# Engineering an antibody Fv against a formylmethanofuran dehydrogenase subunit E domain-containing protein

Target, from Eubacteriales: MIQEKVVIRDKNDIIEITYNDILKYHGREMIGGAALAFKIMLMTFPKLSDEIPQRGKFSFYSGIGKNGKGIIDAAEMVMRVKTYGNLELDMDYSNDKMGQEAPGGGRYYFEIGYDGKLIKLYLKEGIIPTEFINYSKLSHKCKAENIDMRIEDKEKLLSLRKELASSIMASKPEELFVIVK

Starting Fv, numbered sequentially along its heavy (H:) and light (L:) chains: VH: EVQLQESGPSLVKPSQTLSLTCSVTGDSVTSKHWSWIRKFPGNKLEYMGYIDYEGKTKYHPSLKSRISITRDTSKNQYYLQLNSVTTEDTATYYCASRDGKVWGAGTTVTVSS VL: DIVLTQSPATLSVTPGDSVSLSCRASQSVQGLLHWYQQKSHESPRLLIKYEDELQSGIPSRFSGSGSGTDFTLSINSVETEDFGMYFCQQTVKSPFTFGGGTKLEIK

Structure prediction before any mutation:
Amino acid sequence: MIQEKVVIRDKNDIIEITYNDILKYHGREMIGGAALAFKIMLMTFPKLSDEIPQRGKFSFYSGIGKNGKGIIDAAEMVMRVKTYGNLELDMDYSNDKMGQEAPGGGRYYFEIGYDGKLIKLYLKEGIIPTEFINYSKLSHKCKAENIDMRIEDKEKLLSLRKELASSIMASKPEELFVIVK
Amino acid sequence: EVQLQESGPSLVKPSQTLSLTCSVTGDSVTSKHWSWIRKFPGNKLEYMGYIDYEGKTKYHPSLKSRISITRDTSKNQYYLQLNSVTTEDTATYYCASRDGKVWGAGTTVTVSS
Amino acid sequence: DIVLTQSPATLSVTPGDSVSLSCRASQSVQGLLHWYQQKSHESPRLLIKYEDELQSGIPSRFSGSGSGTDFTLSINSVETEDFGMYFCQQTVKSPFTFGGGTKLEIK
């Protein structure tokens, strides 16, 4: 079985990174977001550079703010955008109606830059299932109100996170995202 | 190293258009998002708006009817136009990257008869 | 618009003191809260992004914290170069807004 990988250069070293490698860094919490970011990088790196791209020349913008921890961790683990100071987080709807709404606010709209080039993209509607959105909103509400989520709801959310990540990883990037022209 | 430099008039008469230029060096005007911010007498800061990578803009709602932010990729510059100025537009005007990491030195504009 | 209220308006301290500056938001800014320093005759300088991320080149005596709508910039052992204005900014919703500022001055 051929496992998808993103390839980057760190100084003189070539590093190959799989989705599972990202999960070793991120953990098992926001694995759907980590999968989305992996697919973004898989699709965009060949479009941003004819050669293996160099860490430190990337930038990344996320329209779902700090709530997209899986996305942030994946971007940082691969591109080091937080380390190099090239990460921007926002919830302002600068590109109105672009991207499915996120359960914690904002939209699944992203920008990825490399060495003076920039790609803008957004997640197609319907990729994030309604049931996942509802349980994720419940989780955010419980956290905001300092209330423990019911155990059966936690177990359901965990299952929904796994299903979402599996669905994203089974998809081609062009089935998930639209590049803004 | 990215550097920003504002240029334009220091005095503008009421009802005229304020026009400022930001010259960008060390980076392309098309590789980042760029903003205009102003500081009023009394140390109040106002985020006026920005121009994104594609040249699309977002403006403070109170300024939307009279502000324009544009760019010229061949000169590596972006611009502020503020129409129909009043004395209340007297401020120090800054160009900056949208992420707040790079700022110009600022240019003080007085609106006075 | 999201209103950011900074307190105190002025804080007088002796070099070596440790201080905390407050920024309170009128609604949740979801951690998209940033801190700037502006000294006399200078442009603003970004200190902290996203509540607690210290920017490159900023001394480690600066730190940020907060939750919900209440945010704090802390300066451990104030140095003479730290006197000036401090502003918070939110970028969760347009229009992006700044707080009214806190002046840090020598006692």

All structures and binding effects described here are computed, not measured.

## Polar contacts across both chains

The first variant is H:K56Q/L:Q30W. H:K56 has no steady partner, while L:Q30 hydrogen-bonds to N67 and rests against M91 (target residues carry no prefix). The pair is predicted to make the Fv a far weaker binder than the starting design, our initial reference. No reliable bound structure emerges. Tryptophan may be too bulky beside N67, but the two changes cannot be judged separately.

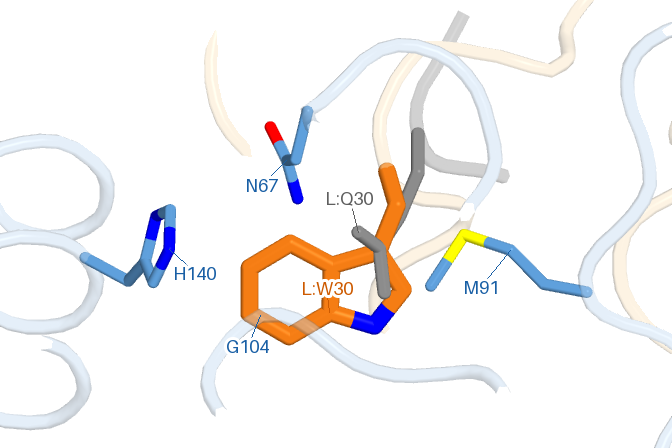
L:Q30W near N67 and M91, with the old side chain gray, the new one orange and target residues blue. Each close-up shows one of several predicted models, with close polar atoms joined by dashes; a bond that most other predictions lack is treated as absent in the text.

H:R98G replaces the CDR-H3 arginine that forms a salt bridge with E88, on a target strand. Its predicted affinity is far below that of the reference, and its placement is uncertain. Glycine cannot pair with the acid and may also loosen the loop.

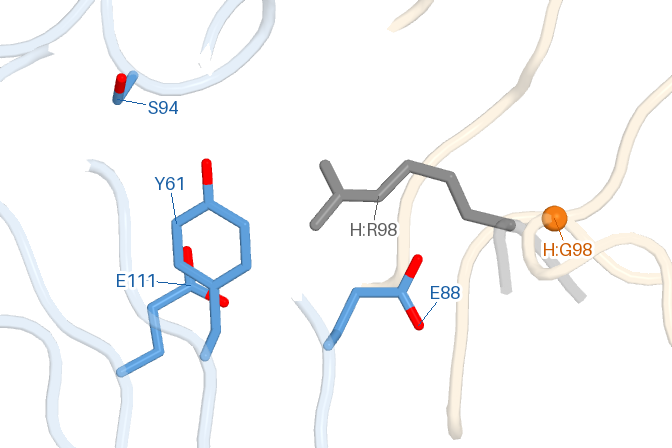
H:R98G with Y61, E88 and E111.

L:S94D alters a CDR-L3 serine that hydrogen-bonds to D92 through both backbone and side chain. The computed verdict is a severely impaired binder. With no dependable complex to inspect, the likeliest explanation is repulsion between the new carboxylate and D92.

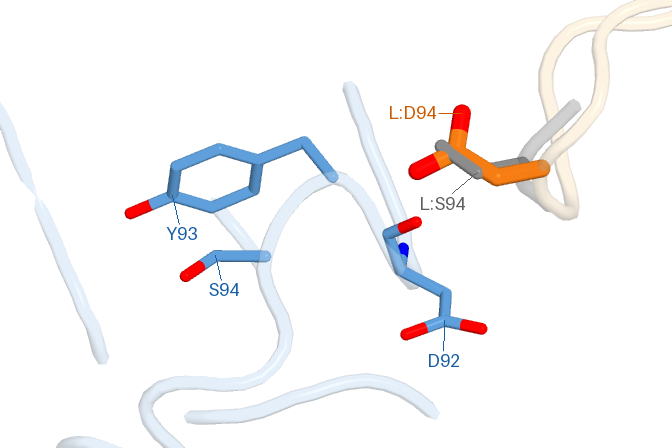
L:S94D beside target residues D92, Y93 and S94.

L:Y50L replaces a CDR-L2 tyrosine that lies against E88 and L89, hydrogen-bonds to the backbone of L87 and L89, and bonds to K66 through its own backbone. The change is expected to weaken binding greatly. No clear binding mode is found, perhaps because leucine offers neither the flat ring nor the hydroxyl that fit this strand.

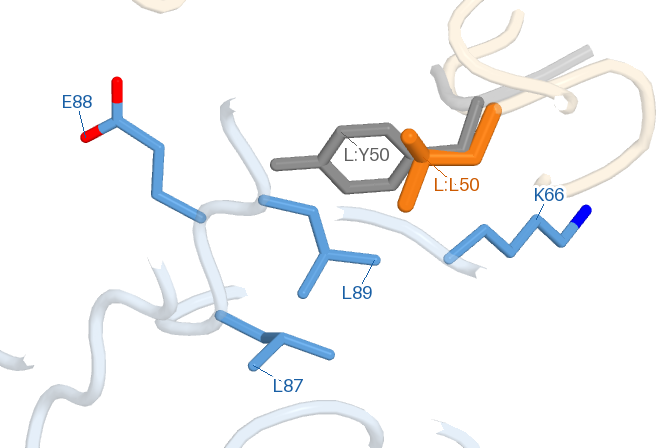
L:Y50L with K66, L87, E88 and L89.

In H:Y53E/H:K101I, the original tyrosine leans on L118 and K120, and the lysine hydrogen-bonds to the G85 backbone. Modelling suggests that these changes render the Fv much less potent at binding, with no settled position on the target. Isoleucine cannot make the lysine's bond and glutamate lacks the aromatic surface, so either could be responsible.

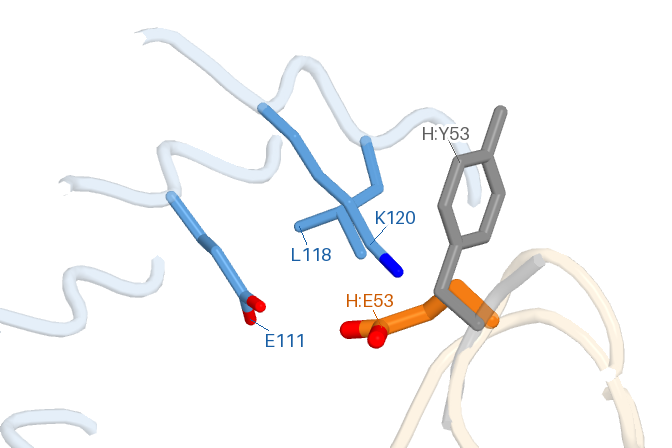
H:Y53E laid onto the reference pose, near E111, L118 and K120.

## Edges of the interface

L:G31L adds a side chain where a CDR-L1 glycine only grazes K66. Computed affinity appears far lower than the reference's, and the complex is poorly defined. So slight a contact does not explain this; the loop may need glycine's small size or backbone freedom.

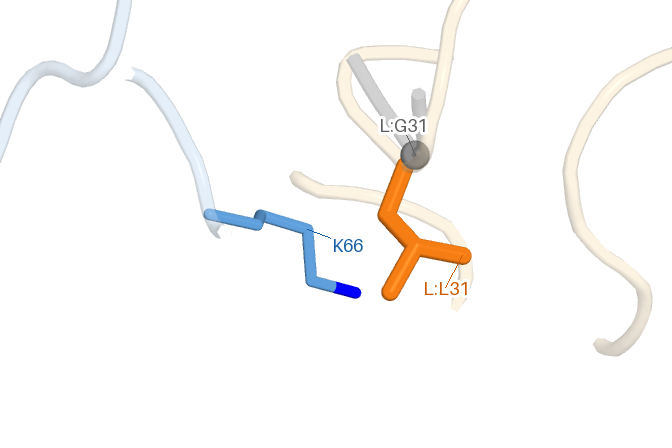
L:G31L laid onto the reference pose, beside K66.

L:K93D reverses the charge of a CDR-L3 residue in marginal contact with D92. The prediction is a greatly impaired binder with no trustworthy pose. Electrostatics is a plausible cause, since an acid here would approach a target segment bearing D90, D92 and D96.

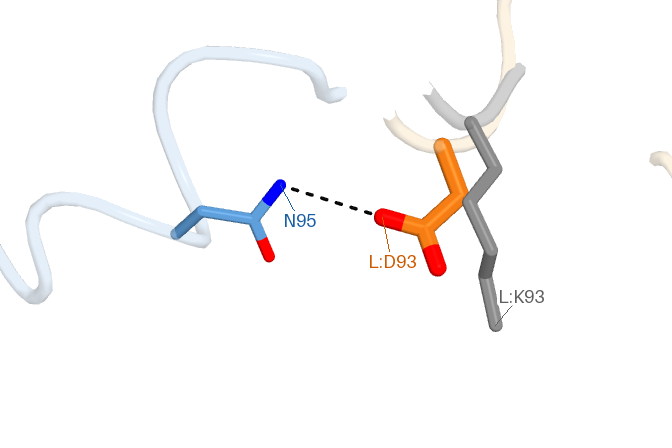
L:K93D near N95.

H:E54D/L:Q30E shortens the CDR-H2 acid that touches and forms a salt bridge with K120, and puts a charge on the CDR-L1 residue contacting N67 and M91. The pair is expected to improve binding, and it becomes the reference. H:D54 keeps the salt bridge without the packing, L:E30 retains the glutamine's contacts, and L:Y50 loses its bond to L87. These contacts do not explain the gain, and neither change can be credited alone.

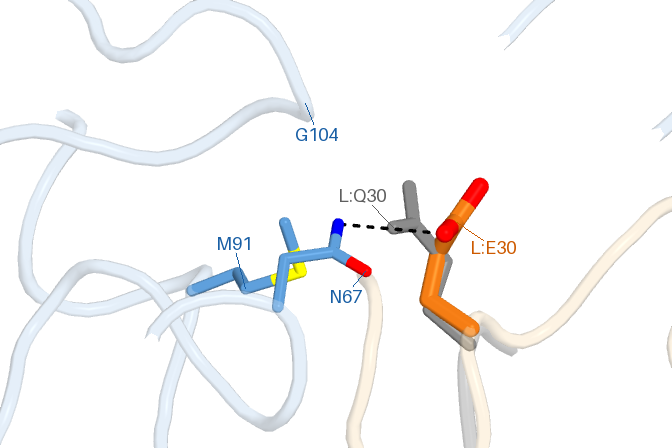
L:Q30E with N67, M91 and G104.

## Around the L87–D90 strand

L:Y50N substitutes a small amide for the tyrosine, which now sits against K66 and L89 and hydrogen-bonds to both. The change is predicted to leave the Fv a far weaker binder than the reference. L:N50 keeps only its backbone bond to K66, although H:K56 gains contact with N95 and a salt bridge to D96. Asparagine is probably too short to reach the strand.

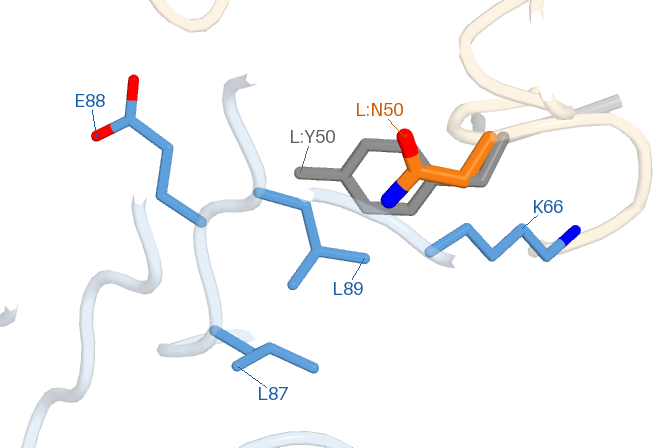
L:Y50N with K66, L87, E88 and L89.

H:D99Y puts an aromatic ring in place of a CDR-H3 aspartate that scarcely reaches E88. Its modelled affinity is much lower than that of the reference. Yet H:Y99 hydrogen-bonds to and rests against D90, and L:Y50 regains contact with E88. The contacts leave this result unexplained, a reminder that added interactions need not make a better design.

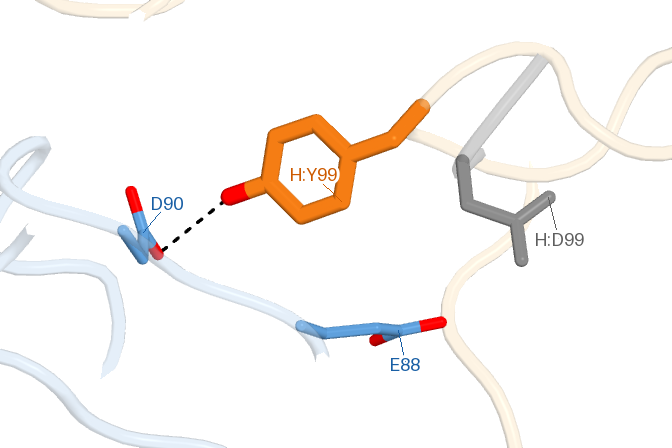
H:D99Y beside E88 and D90.

L:E53W replaces a CDR-L2 glutamate that lies against K82, on a target helix, and forms a salt bridge with it. The computed verdict is a greatly improved binder, which becomes the reference. L:W53 nestles against I72, K82, L87 and L89. Elsewhere, H:K56 gains a salt bridge to D96 and L:F96 loses contact with D92. Covering the nonpolar patch between helix and strand probably outweighs the lost ion pair.

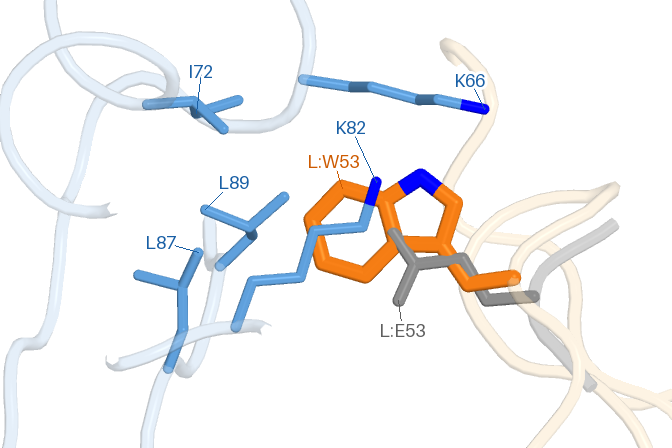
L:E53W with I72, K82, L87 and L89.

L:E30N/L:Y50L changes both the glutamate contacting N67 and M91 and the tyrosine contacting K66 and L89. The combination is expected to weaken binding sharply. L:N30 stays against M91 but loses the N67 bond. L:L50 keeps its backbone bond to K66 and touches L89 without hydrogen-bonding to it. L:W53 parts from I72 and L89, while L:L32 gains contact with L89 and H:H33 bonds to E111. Since L:Y50L also fared badly alone, it is the likelier cause, and the tyrosine may help seat the tryptophan.

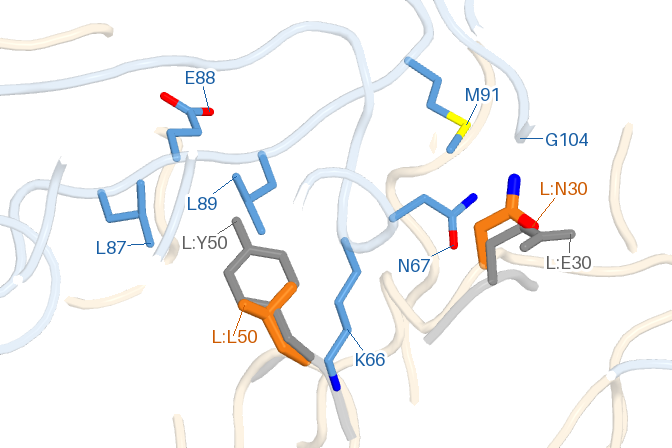
L:E30N/L:Y50L with K66, N67, L89 and M91.

## The M91 loop and neighbouring strands

L:V92A trims a CDR-L3 valine that rests on M91. Modelling leaves the Fv about equally potent at binding, so the reference keeps valine. L:A92 only brushes M91 and D92, and L:S94 loses its backbone bond to D92. Neither that bond nor the valine's packing seems essential.

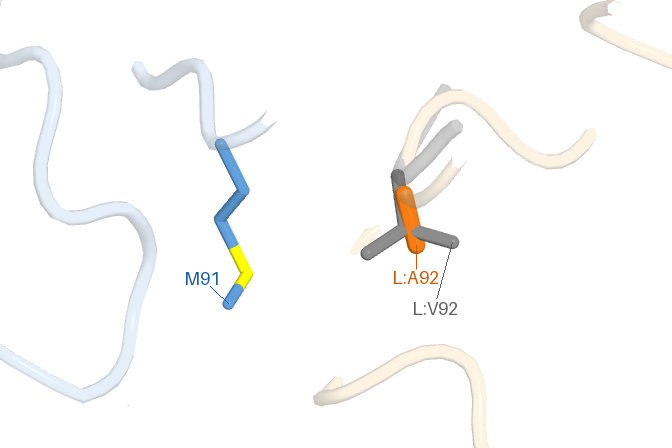
L:V92A beside M91.

H:Y53K replaces the CDR-H2 tyrosine, which in this reference hydrogen-bonds to E111 and lies against E111, L118 and K120. Predicted affinity is higher, and the variant becomes the reference. H:K53 trades those contacts for a salt bridge with E111. Charge pairing seems to suit this site better than aromatic packing. That would also fit the poor showing of H:Y53E, although glutamate was not tried alone.

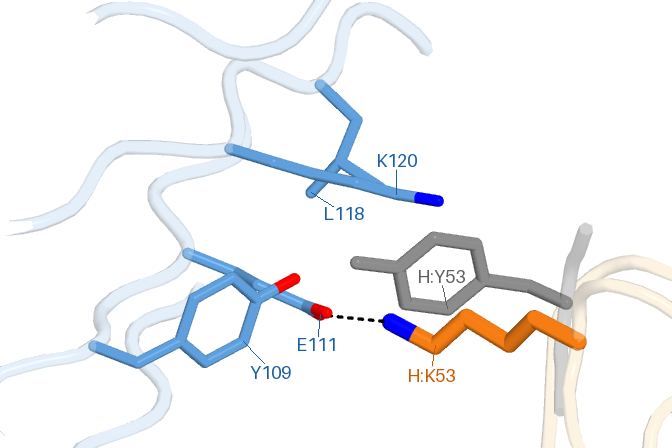
H:Y53K with Y109, E111, L118 and K120.

L:Y50E/L:S94K puts charges in place of the tyrosine bonded to K66 and L89 and the serine bonded to D92. The predicted verdict is a severely impaired binder, and the reference stands. L:E50 holds K66 but loses L89, while L:K94 forms a salt bridge with D92. The Fv shifts, bringing H:H33 and H:K53 against Y93 and letting H:Y50 bond to D92. Meanwhile H:R98 loses E88, and L:E30 loses N67 and M91. Removing the tyrosine plausibly unseats the interface, though the lysine may contribute.

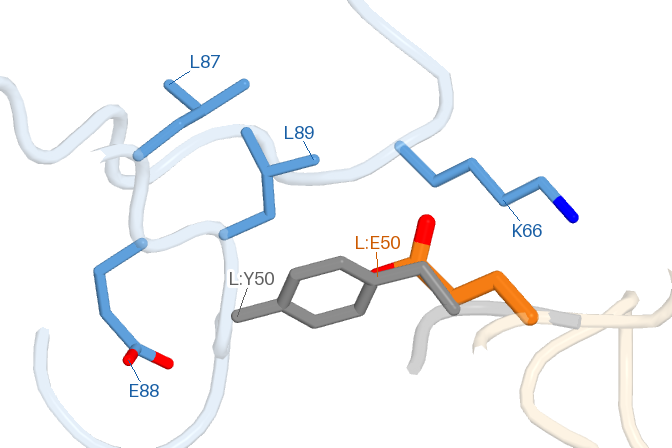
L:Y50E with K66, L87, E88 and L89.

## The interface as a whole

The best design carries H:Y53K/H:E54D/L:Q30E/L:E53W: VH: EVQLQESGPSLVKPSQTLSLTCSVTGDSVTSKHWSWIRKFPGNKLEYMGYIDKDGKTKYHPSLKSRISITRDTSKNQYYLQLNSVTTEDTATYYCASRDGKVWGAGTTVTVSS VL: DIVLTQSPATLSVTPGDSVSLSCRASQSVEGLLHWYQQKSHESPRLLIKYEDWLQSGIPSRFSGSGSGTDFTLSINSVETEDFGMYFCQQTVKSPFTFGGGTKLEIK

It is predicted to bind far better than the starting Fv, through a confidently modelled interface.

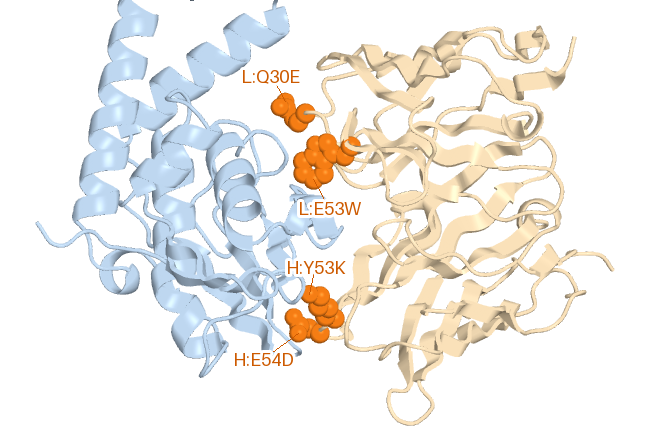
The final complex, with the target pale blue, the Fv pale orange and the side chains that differ from the start as orange spheres.

The predictions favor aromatic side chains in CDR-L2: tyrosine at L:50 to cover L89 and bond to its backbone, and tryptophan at L:53 to fill the patch formed by I72, K82, L87 and L89. Around them, they favor complementary charges. H:R98 meets E88 and D90, and lysines at H:53, H:56 and H:58 meet E111, D96 and D92, respectively. Acids at L:51 and L:52 pair with K66. H:D54 at K120 and L:E30 at N67 are supported only as a pair.

The predictions also favor keeping glycine at L:31 and serine at L:94, whereas L:92 accepts valine or alanine. They argue against acids at L:93 or L:94, bulky residues at L:31 or H:99, and giving up either L:Y50 or H:R98.